The target is the phage gp6-like head-tail connector protein from Enterobacterales.

Target sequence, numbered sequentially: MTDFVTLKEVKDHLRRYIDEENDWLEDTISDASATVLDYVKGHRDEFIDEKGELIEGAALRRVRRGTLALIAVLDRIRAGEDKTAFPDGDLPFSVKAILRTLHVPTII

Starting nanobody, also numbered sequentially: QVQLVESGGGLVQAGGSLRLSCAASGRTFILLVVGWFRQAPGKERDIVAAISRSGRSTYYADSVKGRFTISRDNAKNTVYLQMNSLKPEDTAVYYCNAAVLDPETFELYLSWGQGTQVTVSS

Predicted complex (target, then binder):
């Protein structure tokens, strides 16, 4: 399965460099990448080629940004940060906004 | 949207065990990361444990490591917290919290349960 971001990129994004978290972050990268791919699958050919390799470009940059944003949300749940930052029924608008242009509702 | 309902709380003697359950119900949804939190009277709500979607990775607060075990059954959409060697300081209301994906709308949101009381007597 294709991960859209590396462990190093995630640690840089979170500004946290704790080796004990590596297994958690790797699993979270896998979960987030699969979630984002499912959301943007109508545009898959813009950022994944026929061999399954990533295609550099604007679409992939958006996918990576969305993946990092989602990882940050999932990590805050694990860290037990202030629950008022995540009100019931609400995710940070930025996650949806980053990914919205790649979301394709049923077309055919 | 999804409802999370905690159960399994109660009164137990120090050194005893309880198993908490967090059952999710509702229309089509996927639970991503799920965490257990607790709030003692006069305290902030604190993380206790968390589990990844796959169940491969877990996190525990230092105060519960080695005594508590989080697990999940994705087929039942239920997450568990096995609490062993309970201490009076574990007394709190325990809440589950989940990141939830609606696969039909692709909406991502957080959901909290209403909590279950755990009381550990000395």
């Amino acid at each position: 399965m294709t991960d859209f971001v590396t462990l190093k990129e995630v640690k840089d994004h979170l500004r946290r460099y704790i080796d004990e978290e590596n297994d958690w972050l790797e699993d979270t990268i896998s979960d987030a990448s699969a979630t984002v791919l499912d959301y943007v699958k109508g545009h898959r050919d813009e950022f994944i080629d026929e061999k399954g390799e990533l295609i550099e470009g604007a679409a992939l940059r958006r996918v990576r940004r969305g993946t990092l944003a989602l990882i940050a949300v999932l990590d805050r749940i694990r860290a037990g940060e202030d629950k008022t930052a995540f009100p019931d029924g609400d995710l940070p608008f930025s996650v949806k906004a980053i990914l919205r242009t790649l979301h394709v509702p049923t077309i055919i | 949207q999804v409802q999370l309902v905690e159960s399994g709380g109660g009164l137990v003697q120090a050194g005893g065990s309880l198993r908490l359950s967090c059952a999710a119900s509702g229309r089509t949804f996927i639970l991503l990361v799920v965490g257990w939190f607790r709030q003692a009277p006069g305290k902030e709500r604190d993380i206790v444990a968390a589990i990844s979607r796959s169940g491969r990775s877990t996190y525990y607060a230092d105060s519960v490591k080695g005594r508590f075990t989080i697990s999940r059954d994705n087929a039942k959409n239920t997450v568990y917290l096995q609490m062993n060697s309970l201490k009076p300081e574990d007394t709190a209301v325990y809440y589950c919290n989940a990141a939830v994906l609606d696969p039909e709308t692709f909406e991502l949101y957080l959901s909290w349960g209403q909590g279950t009381q755990v009381t550990v007597s000395s």

Every structure, contact and outcome described here is a computed prediction, not a laboratory measurement.

## Y59Q and F106L

The first design pairs Y59Q in CDR2 with F106L in CDR3, and its predicted affinity is essentially unchanged. The binder's Y59 lies against the target's R78; Q59 keeps that contact and adds a hydrogen bond to it. F106 packs against the target's D38 and Y39, whereas the smaller L106 keeps only Y39. A polar gain and an aromatic loss may roughly cancel, though the pair cannot be separated. The starting nanobody remains the current lead.

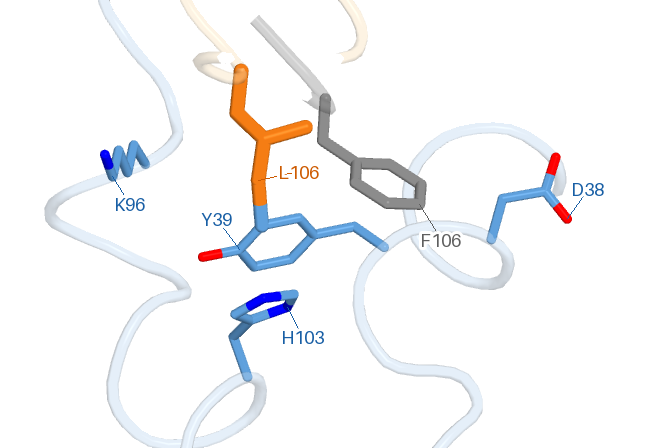
F106L beside target residues D38, Y39, K96 and H103, with the old side chain in gray, the new one in orange and the target in blue. Each close-up shows one of several predicted models, with close polar atoms joined by dashes; a bond that most other predictions lack is treated as absent in the text.

## S52T and L108V

S52T in CDR2 joins L108V in CDR3, and this design ranks far higher than the current lead. S52 already packs on the target's W24 and hydrogen-bonds to D27. T52 keeps both and also packs on D27, probably helped by its extra methyl group. In CDR3, contact shifts from the target's L91 to L70 as leucine becomes the smaller valine. Two contacts disappear elsewhere, A50 with R78 and F106 with D38, so the contact list alone does not explain so large a gain, nor does it divide the credit. Both mutations carry forward.

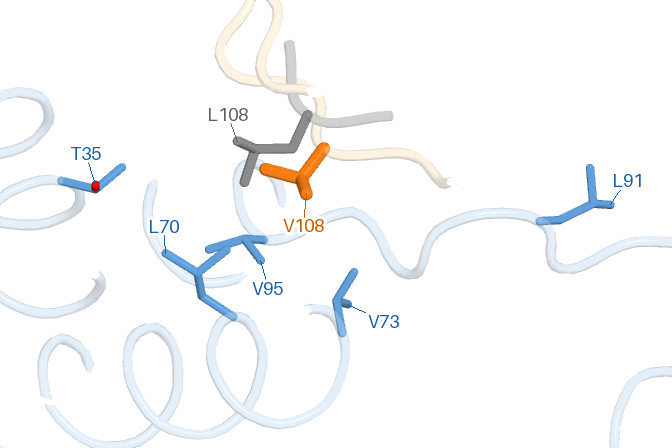
L108V among target residues T35, L70, V73, L91 and V95.

## T52N and L110S

With T52N in CDR2 and L110S in CDR3, predicted affinity decreases sharply. In the current lead, T52 packs on the target's W24 and D27 and hydrogen-bonds to D27, while L110 packs on I77. The model cannot place the new design reliably, so its replacement contacts cannot be read. Serine is smaller and more polar than leucine, which plausibly suits apolar I77 less well, but the T52N change could matter as much. Neither mutation is kept.

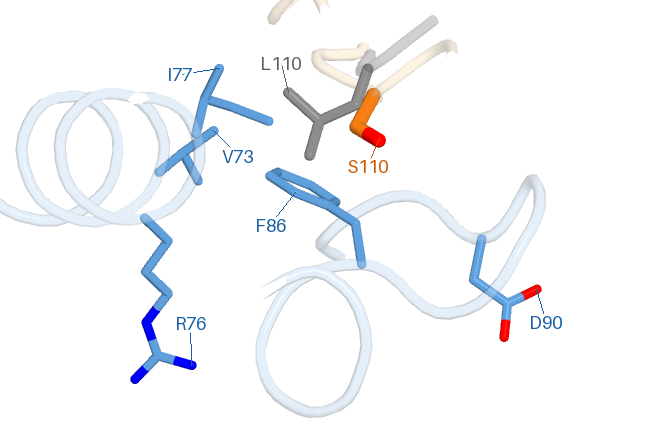
L110S near target residues V73, R76, I77, F86 and D90.

## R53M and P103T

R53M in CDR2 and P103T in CDR3 together rank higher than the current lead. R53 has only marginal contact with the target's D31 and T35. M53 packs on D31, and its backbone hydrogen-bonds to the same residue. Position 103 has no steady target contact before or after, while the unchanged I47 gains packing on R78. The better-settled backbone around position 53 may contribute, but that is not a special preference for methionine's side chain, and P103T is not ruled out as a contributor. Both mutations enter the current lead.

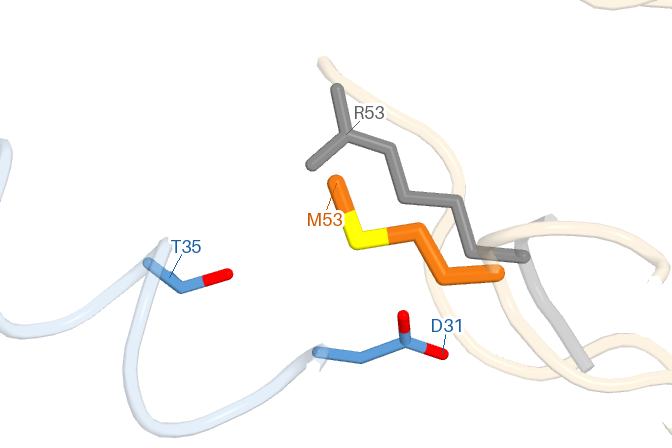
R53M beside target residues D31 and T35.

## V33Q and L110T

V33Q in CDR1 and L110T in CDR3 give a design that ranks lower. V33 packs on the target's W24, L74 and I77. Q33 loses I77 but gains a side-chain hydrogen bond to the backbone of L74. At position 110, threonine keeps the backbone-to-backbone hydrogen bond with G89 but loses leucine's packing on I77 and F86. Less apolar surface against I77 is a likely cost of the pair. The current lead stays as it was.

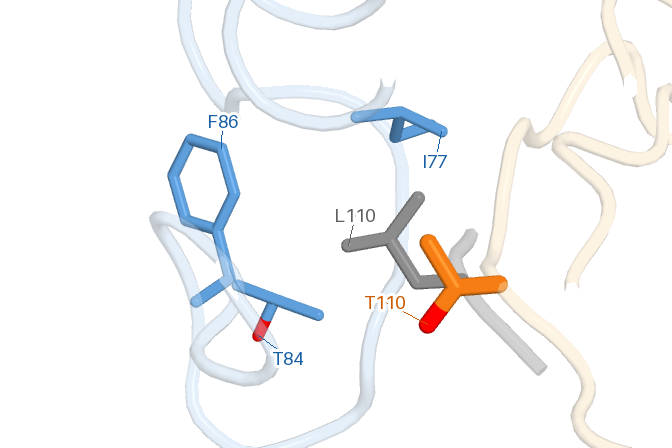
L110T near target residues I77, T84 and F86.

## T52S and V108P

T52S in CDR2 is combined with V108P in CDR3, and the predicted affinity falls by a large margin. Before the change, T52 packs on the target's W24 and D27 and hydrogen-bonds to D27; V108 packs on L70 and L91. No dependable arrangement is predicted afterwards. Serine retains the hydroxyl but lacks threonine's methyl, so lost packing may contribute, while proline could independently disturb CDR3. The design is set aside.

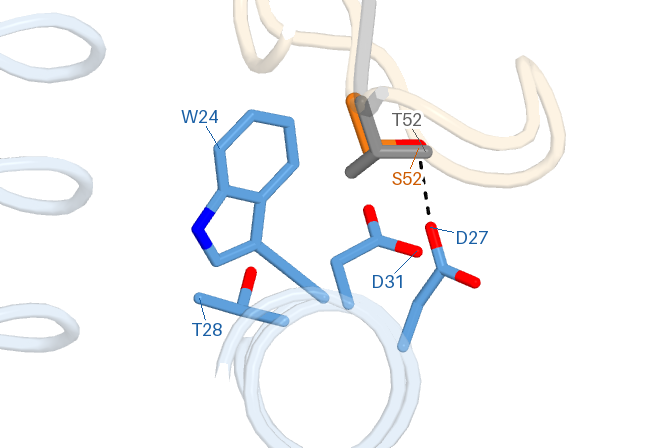
T52S among target residues W24, D27, T28 and D31.

## R56W and Y109N

R56W in CDR2 and Y109N in CDR3 produce a design ranking far lower. R56 packs on the target's D27 and forms a salt bridge with it; Y109 packs on G89. The binding arrangement becomes too uncertain to assign new contacts. Tryptophan is large and aromatic but carries no positive charge to pair with D27, a plausible source of loss. Y109N remains a possible contributor, and the current lead does not change.

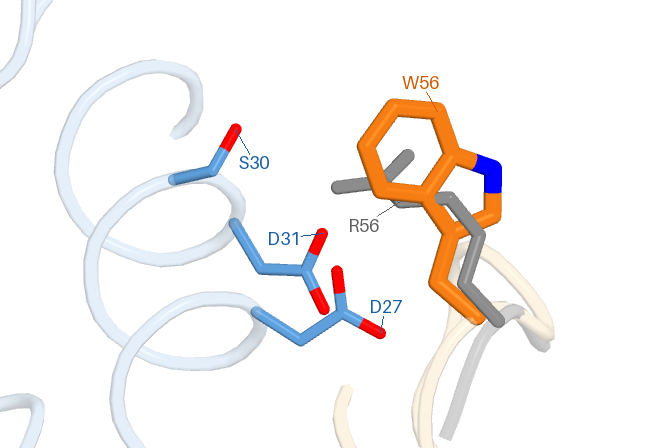
R56W laid onto the earlier design's pose, near target residues D27, S30 and D31.

## V33Q, A99I and L110T

V33Q in CDR1 and L110T in CDR3 return, now with A99I in CDR3, and predicted affinity increases over the current lead. Q33 hydrogen-bonds to the target's T28 and packs on L74 and I77, giving up W24. A99 has only slight contact with L74 and I77, whereas I99 packs on both and on V73. T110 touches F86 only lightly, losing leucine's packing and the backbone bond with G89. Nearby, T105 gains a backbone hydrogen bond to K96 as E107 loses its salt bridge there.

The same pair without A99I ranks lower against the same lead, so A99I makes the difference in this setting. Isoleucine's larger apolar surface likely suits this patch. All three mutations carry forward.

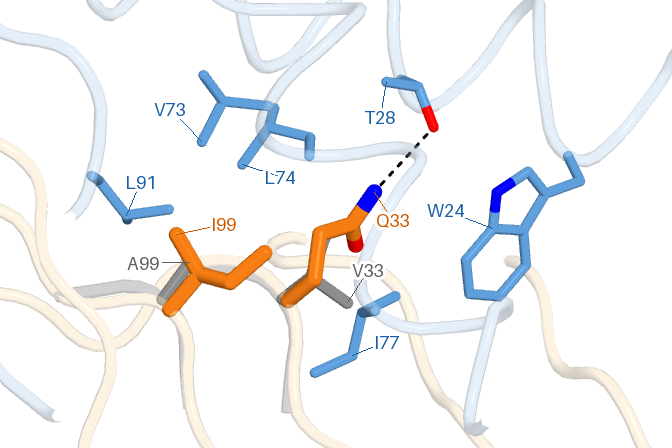
V33Q and A99I among target residues W24, T28, V73, L74, I77 and L91.

## T52L and S57V

T52L and S57V, both in CDR2, send predicted affinity down steeply. T52 packs on the target's W24 and D27. S57 packs on the same two residues, and its side chain hydrogen-bonds to D27 and to the backbone of D23; its own backbone also bonds to D27. The new arrangement is not predicted with confidence. Both replacements remove a hydroxyl, and losing polarity beside D27 is a reasonable explanation, though the two effects remain entangled. Neither is adopted.

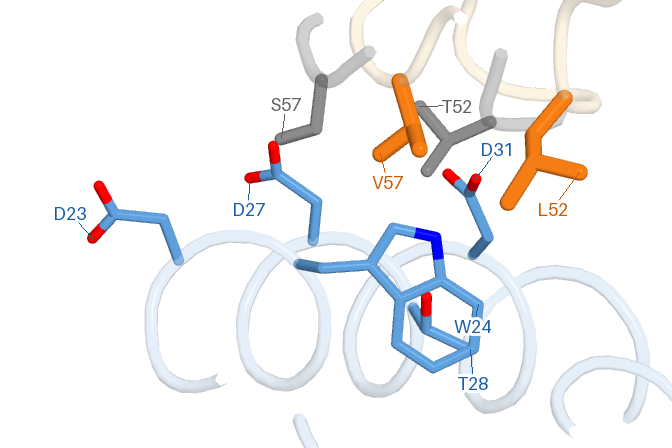
T52L and S57V near target residues D23, W24, D27, T28 and D31.

## A50G and T110K

A50G in CDR2 with T110K in CDR3 ranks far below the current lead. A50 packs on the target's W24, but G50 hardly reaches it, as expected when the side-chain methyl is removed. K110 instead gains packing on F86, where T110 has only light contact. The framework residue F37 also loses G80. The new lysine contact evidently does not rescue the design, although the separate costs are unknown. The lead keeps A50 and T110.

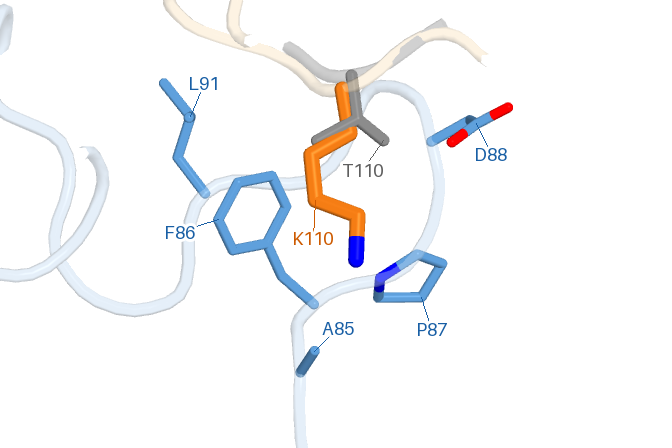
T110K beside target residues A85, F86, P87, D88 and L91.

## G35E and F106Y

For G35E in CDR1 and F106Y in CDR3, the predicted affinity is much lower. G35 lies near the target's I77 with little contact; E35 forms a salt bridge with K83. Y106 retains packing on Y39 and adds K96, plus a backbone-to-backbone hydrogen bond with V95. T52 and S54 gain hydrogen bonds to D27, and T110 packs on I77. Against these gains, Q33 loses I77, F37 loses G80 and I99 loses V73. Introducing a bulky charge near the apolar patch may be costly, but the contacts do not settle the cause. The lead is unchanged.

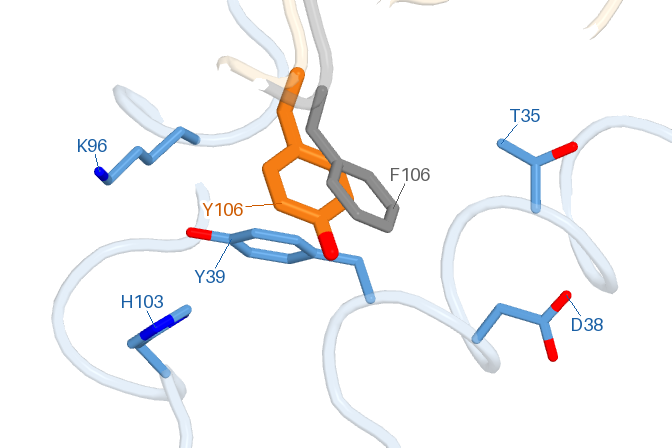
F106Y near target residues T35, D38, Y39, K96 and H103.

## M53I, R56S and S57D

This design changes three CDR2 positions, M53I, R56S and S57D, and ranks far lower. M53 packs on the target's D31 and bonds to it through the backbone. R56 packs on D27 and forms salt bridges with D27 and D31, while S57 hydrogen-bonds to D27 and the backbone of D23. None of the replacements has a reliably modelled contact. Removing a positive charge and adding a negative one near these acids probably weakens the electrostatic match, but the three effects are not separated. All three are left out.

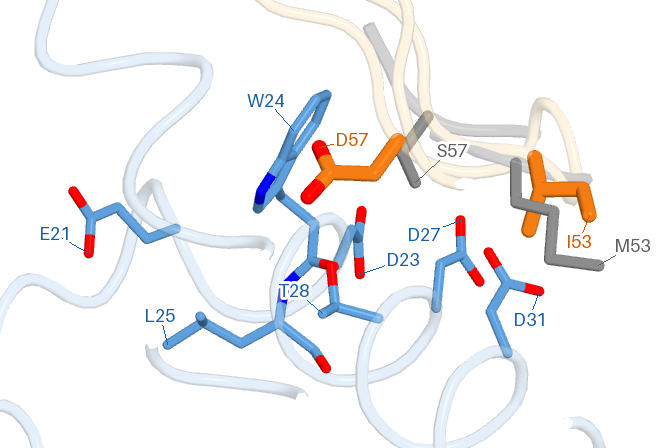
S57D and M53I laid onto the earlier design's pose, near target residues E21, D23, W24, L25, D27, T28 and D31.

## S54G and S57A

S54G and S57A, again in CDR2, bring a large decrease in predicted affinity. S54's backbone hydrogen bond to the target's D31 is gone in G54, which has only slight contact with D27 and D31. A57 still packs on W24 and D27 but loses every hydrogen bond made by S57. T52 gains one to D27, while F37 loses G80. Since the packing at 57 survives, the lost polar contacts are the likelier problem, shared between two positions. The current lead retains both serines.

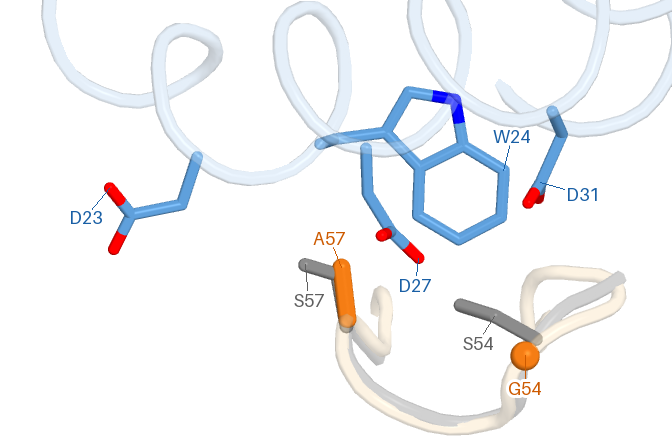
S57A and S54G beside target residues D23, W24, D27 and D31.

## A50S and S54D

A50S and S54D in CDR2 leave the design ranking far lower. A50 packs on the target's W24, and S54 makes a backbone hydrogen bond to D31. The altered binder has no trustworthy predicted placement. D54 would bring a negative charge close to acidic D31, so repulsion is a plausible penalty; A50S may add its own. Neither mutation advances.

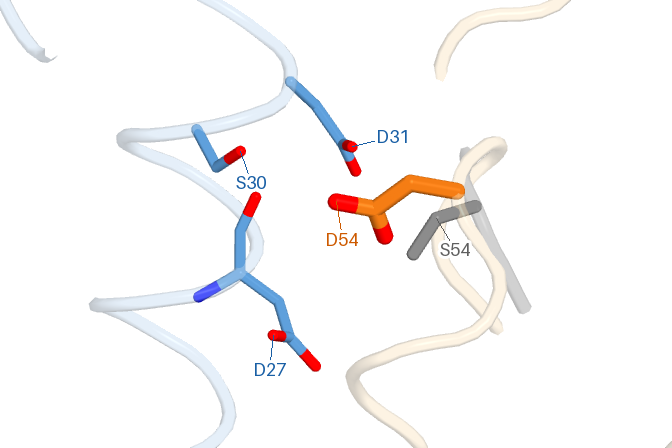
S54D laid onto the earlier design's pose, near target residues D27, S30 and D31.

## Q33I, T52M and Y59I

Q33I in CDR1 joins T52M and Y59I in CDR2, and predicted affinity drops heavily. Q33 hydrogen-bonds to the target's T28 and packs on L74 and I77; T52 packs on W24 and D27; Y59 packs on W24 and R78. The model offers no firm contacts for the replacements. All three lose polar groups, a possible shared weakness, but apolar V33 served an earlier lead, so Q33I alone is not an obvious culprit. The current lead stands.

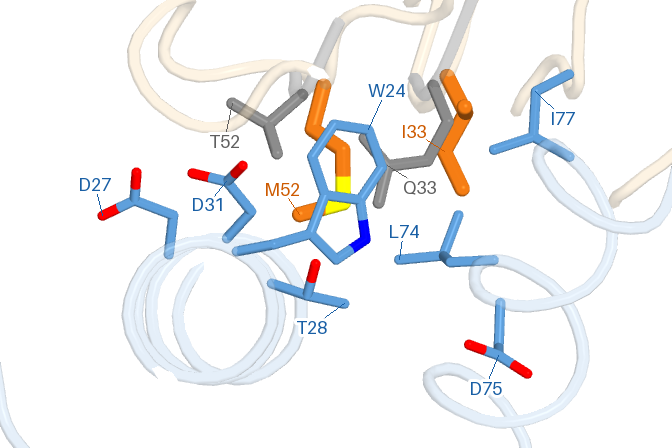
T52M and Q33I laid onto the earlier design's pose, among target residues W24, D27, T28, D31, L74, D75 and I77.

## T52L and R56Y

Pairing T52L with R56Y in CDR2 yields a far lower rank. T52 packs on the target's W24 and D27, and R56 packs on D27 while bridging D27 and D31 by charge. The predicted arrangement is again too unsure to interpret in detail. Tyrosine cannot replace arginine's positive charge, which likely hurts beside two acids, but T52L is not exonerated. The lead keeps T52 and R56.

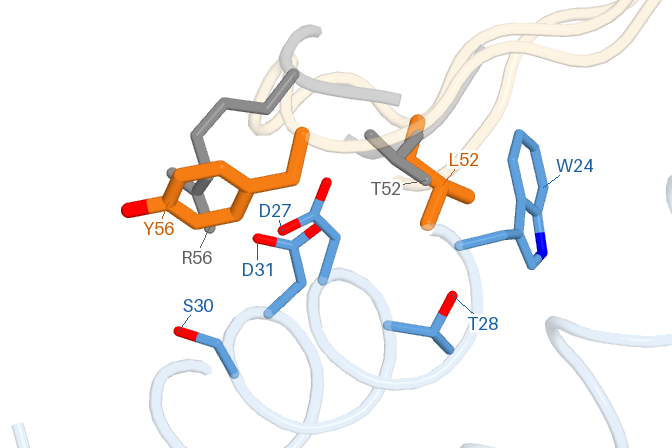
T52L and R56Y laid onto the earlier design's pose, near target residues W24, D27, T28, S30 and D31.

## Q33P and T52N

Q33P in CDR1 and T52N in CDR2 also rank far below the current lead. Here the whole binding pose changes: P33 packs on the target's L102 instead of L74 and I77, and N52 hydrogen-bonds to D31 instead of packing on W24 and D27. Proline lacks glutamine's side-chain amide, so it cannot reproduce the T28 contact in the same way. The new contacts belong to a different arrangement and do not show which mutation causes the shift. The design is not carried forward.

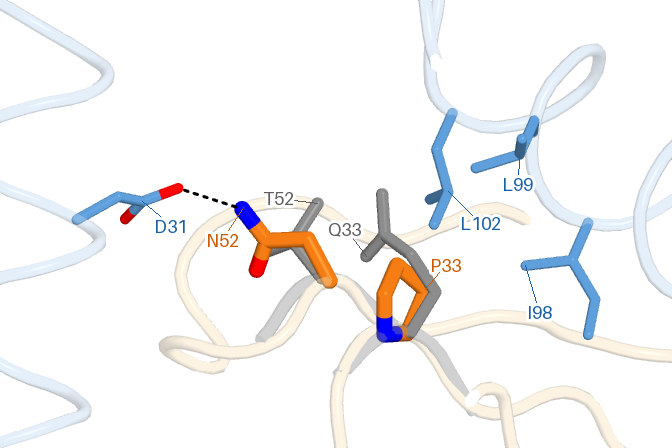
Q33P and T52N, with the old binder laid onto the new pose, near target residues D31, I98, L99 and L102.

## A50I, S54A and T110G

A50I and S54A in CDR2, with T110G in CDR3, sharply reduce predicted affinity. A50 packs on the target's W24, S54 bonds to D31 through its backbone, and T110 lightly touches F86. No replacement contact is modelled securely. Isoleucine is considerably bulkier than alanine and may fit poorly at position 50, but the other mutations leave that unproven. The current lead is retained.

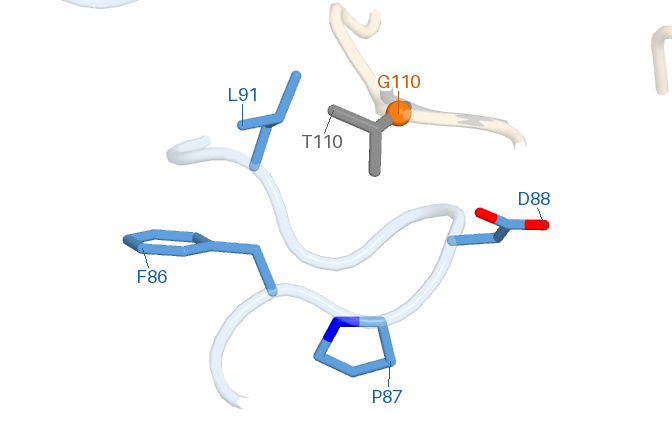
T110G laid onto the earlier design's pose, beside target residues F86, P87, D88 and L91.

## What the target favors

The overall best is the design that introduces V33Q, A99I and L110T on top of S52T, L108V, R53M and P103T. It ranks far higher than the starting nanobody, though its predicted interface is only moderately confident.

Final nanobody sequence: QVQLVESGGGLVQAGGSLRLSCAASGRTFILLQVGWFRQAPGKERDIVAAITMSGRSTYYADSVKGRFTISRDNAKNTVYLQMNSLKPEDTAVYYCNAIVLDTETFEVYTSWGQGTQVTVSS

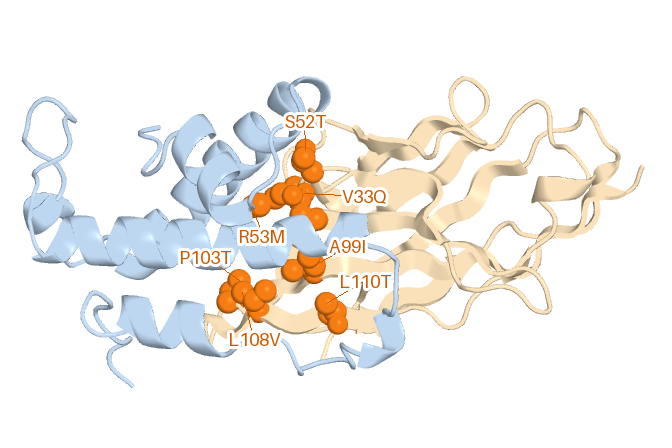
The whole final complex, with the target in pale blue, the binder in pale orange and the side chains that differ from the start as orange spheres.

The predictions favor a CDR2 that matches the target's W24 and its acidic helical residues D23, D27 and D31. At binder position 56, arginine supplies positive charge; tryptophan, serine and tyrosine all appear in much weaker designs. Position 57 favors serine, small and able to hydrogen-bond, over valine, aspartate or alanine. Threonine at 52 combines a hydroxyl with a small apolar surface, and no tested replacement improves on it. Small residues also look preferable at 50 and 54, specifically alanine and serine. These lessons are tentative because every one of those losing mutations has company.

The apolar patch formed by the target's V73, L74 and I77 favors isoleucine at binder position 99, the clearest single lesson. Position 33 can use glutamine alongside it, but proline accompanies a changed pose. F106 packs on Y39; leucine there is part of a neutral pair, so an aromatic ring is not shown to be essential.

The predictions advise against adding negative charge near the target's acids, giving up R56, or judging a mutation by one new contact. K110 and E35 both gain contacts in designs that rank far lower.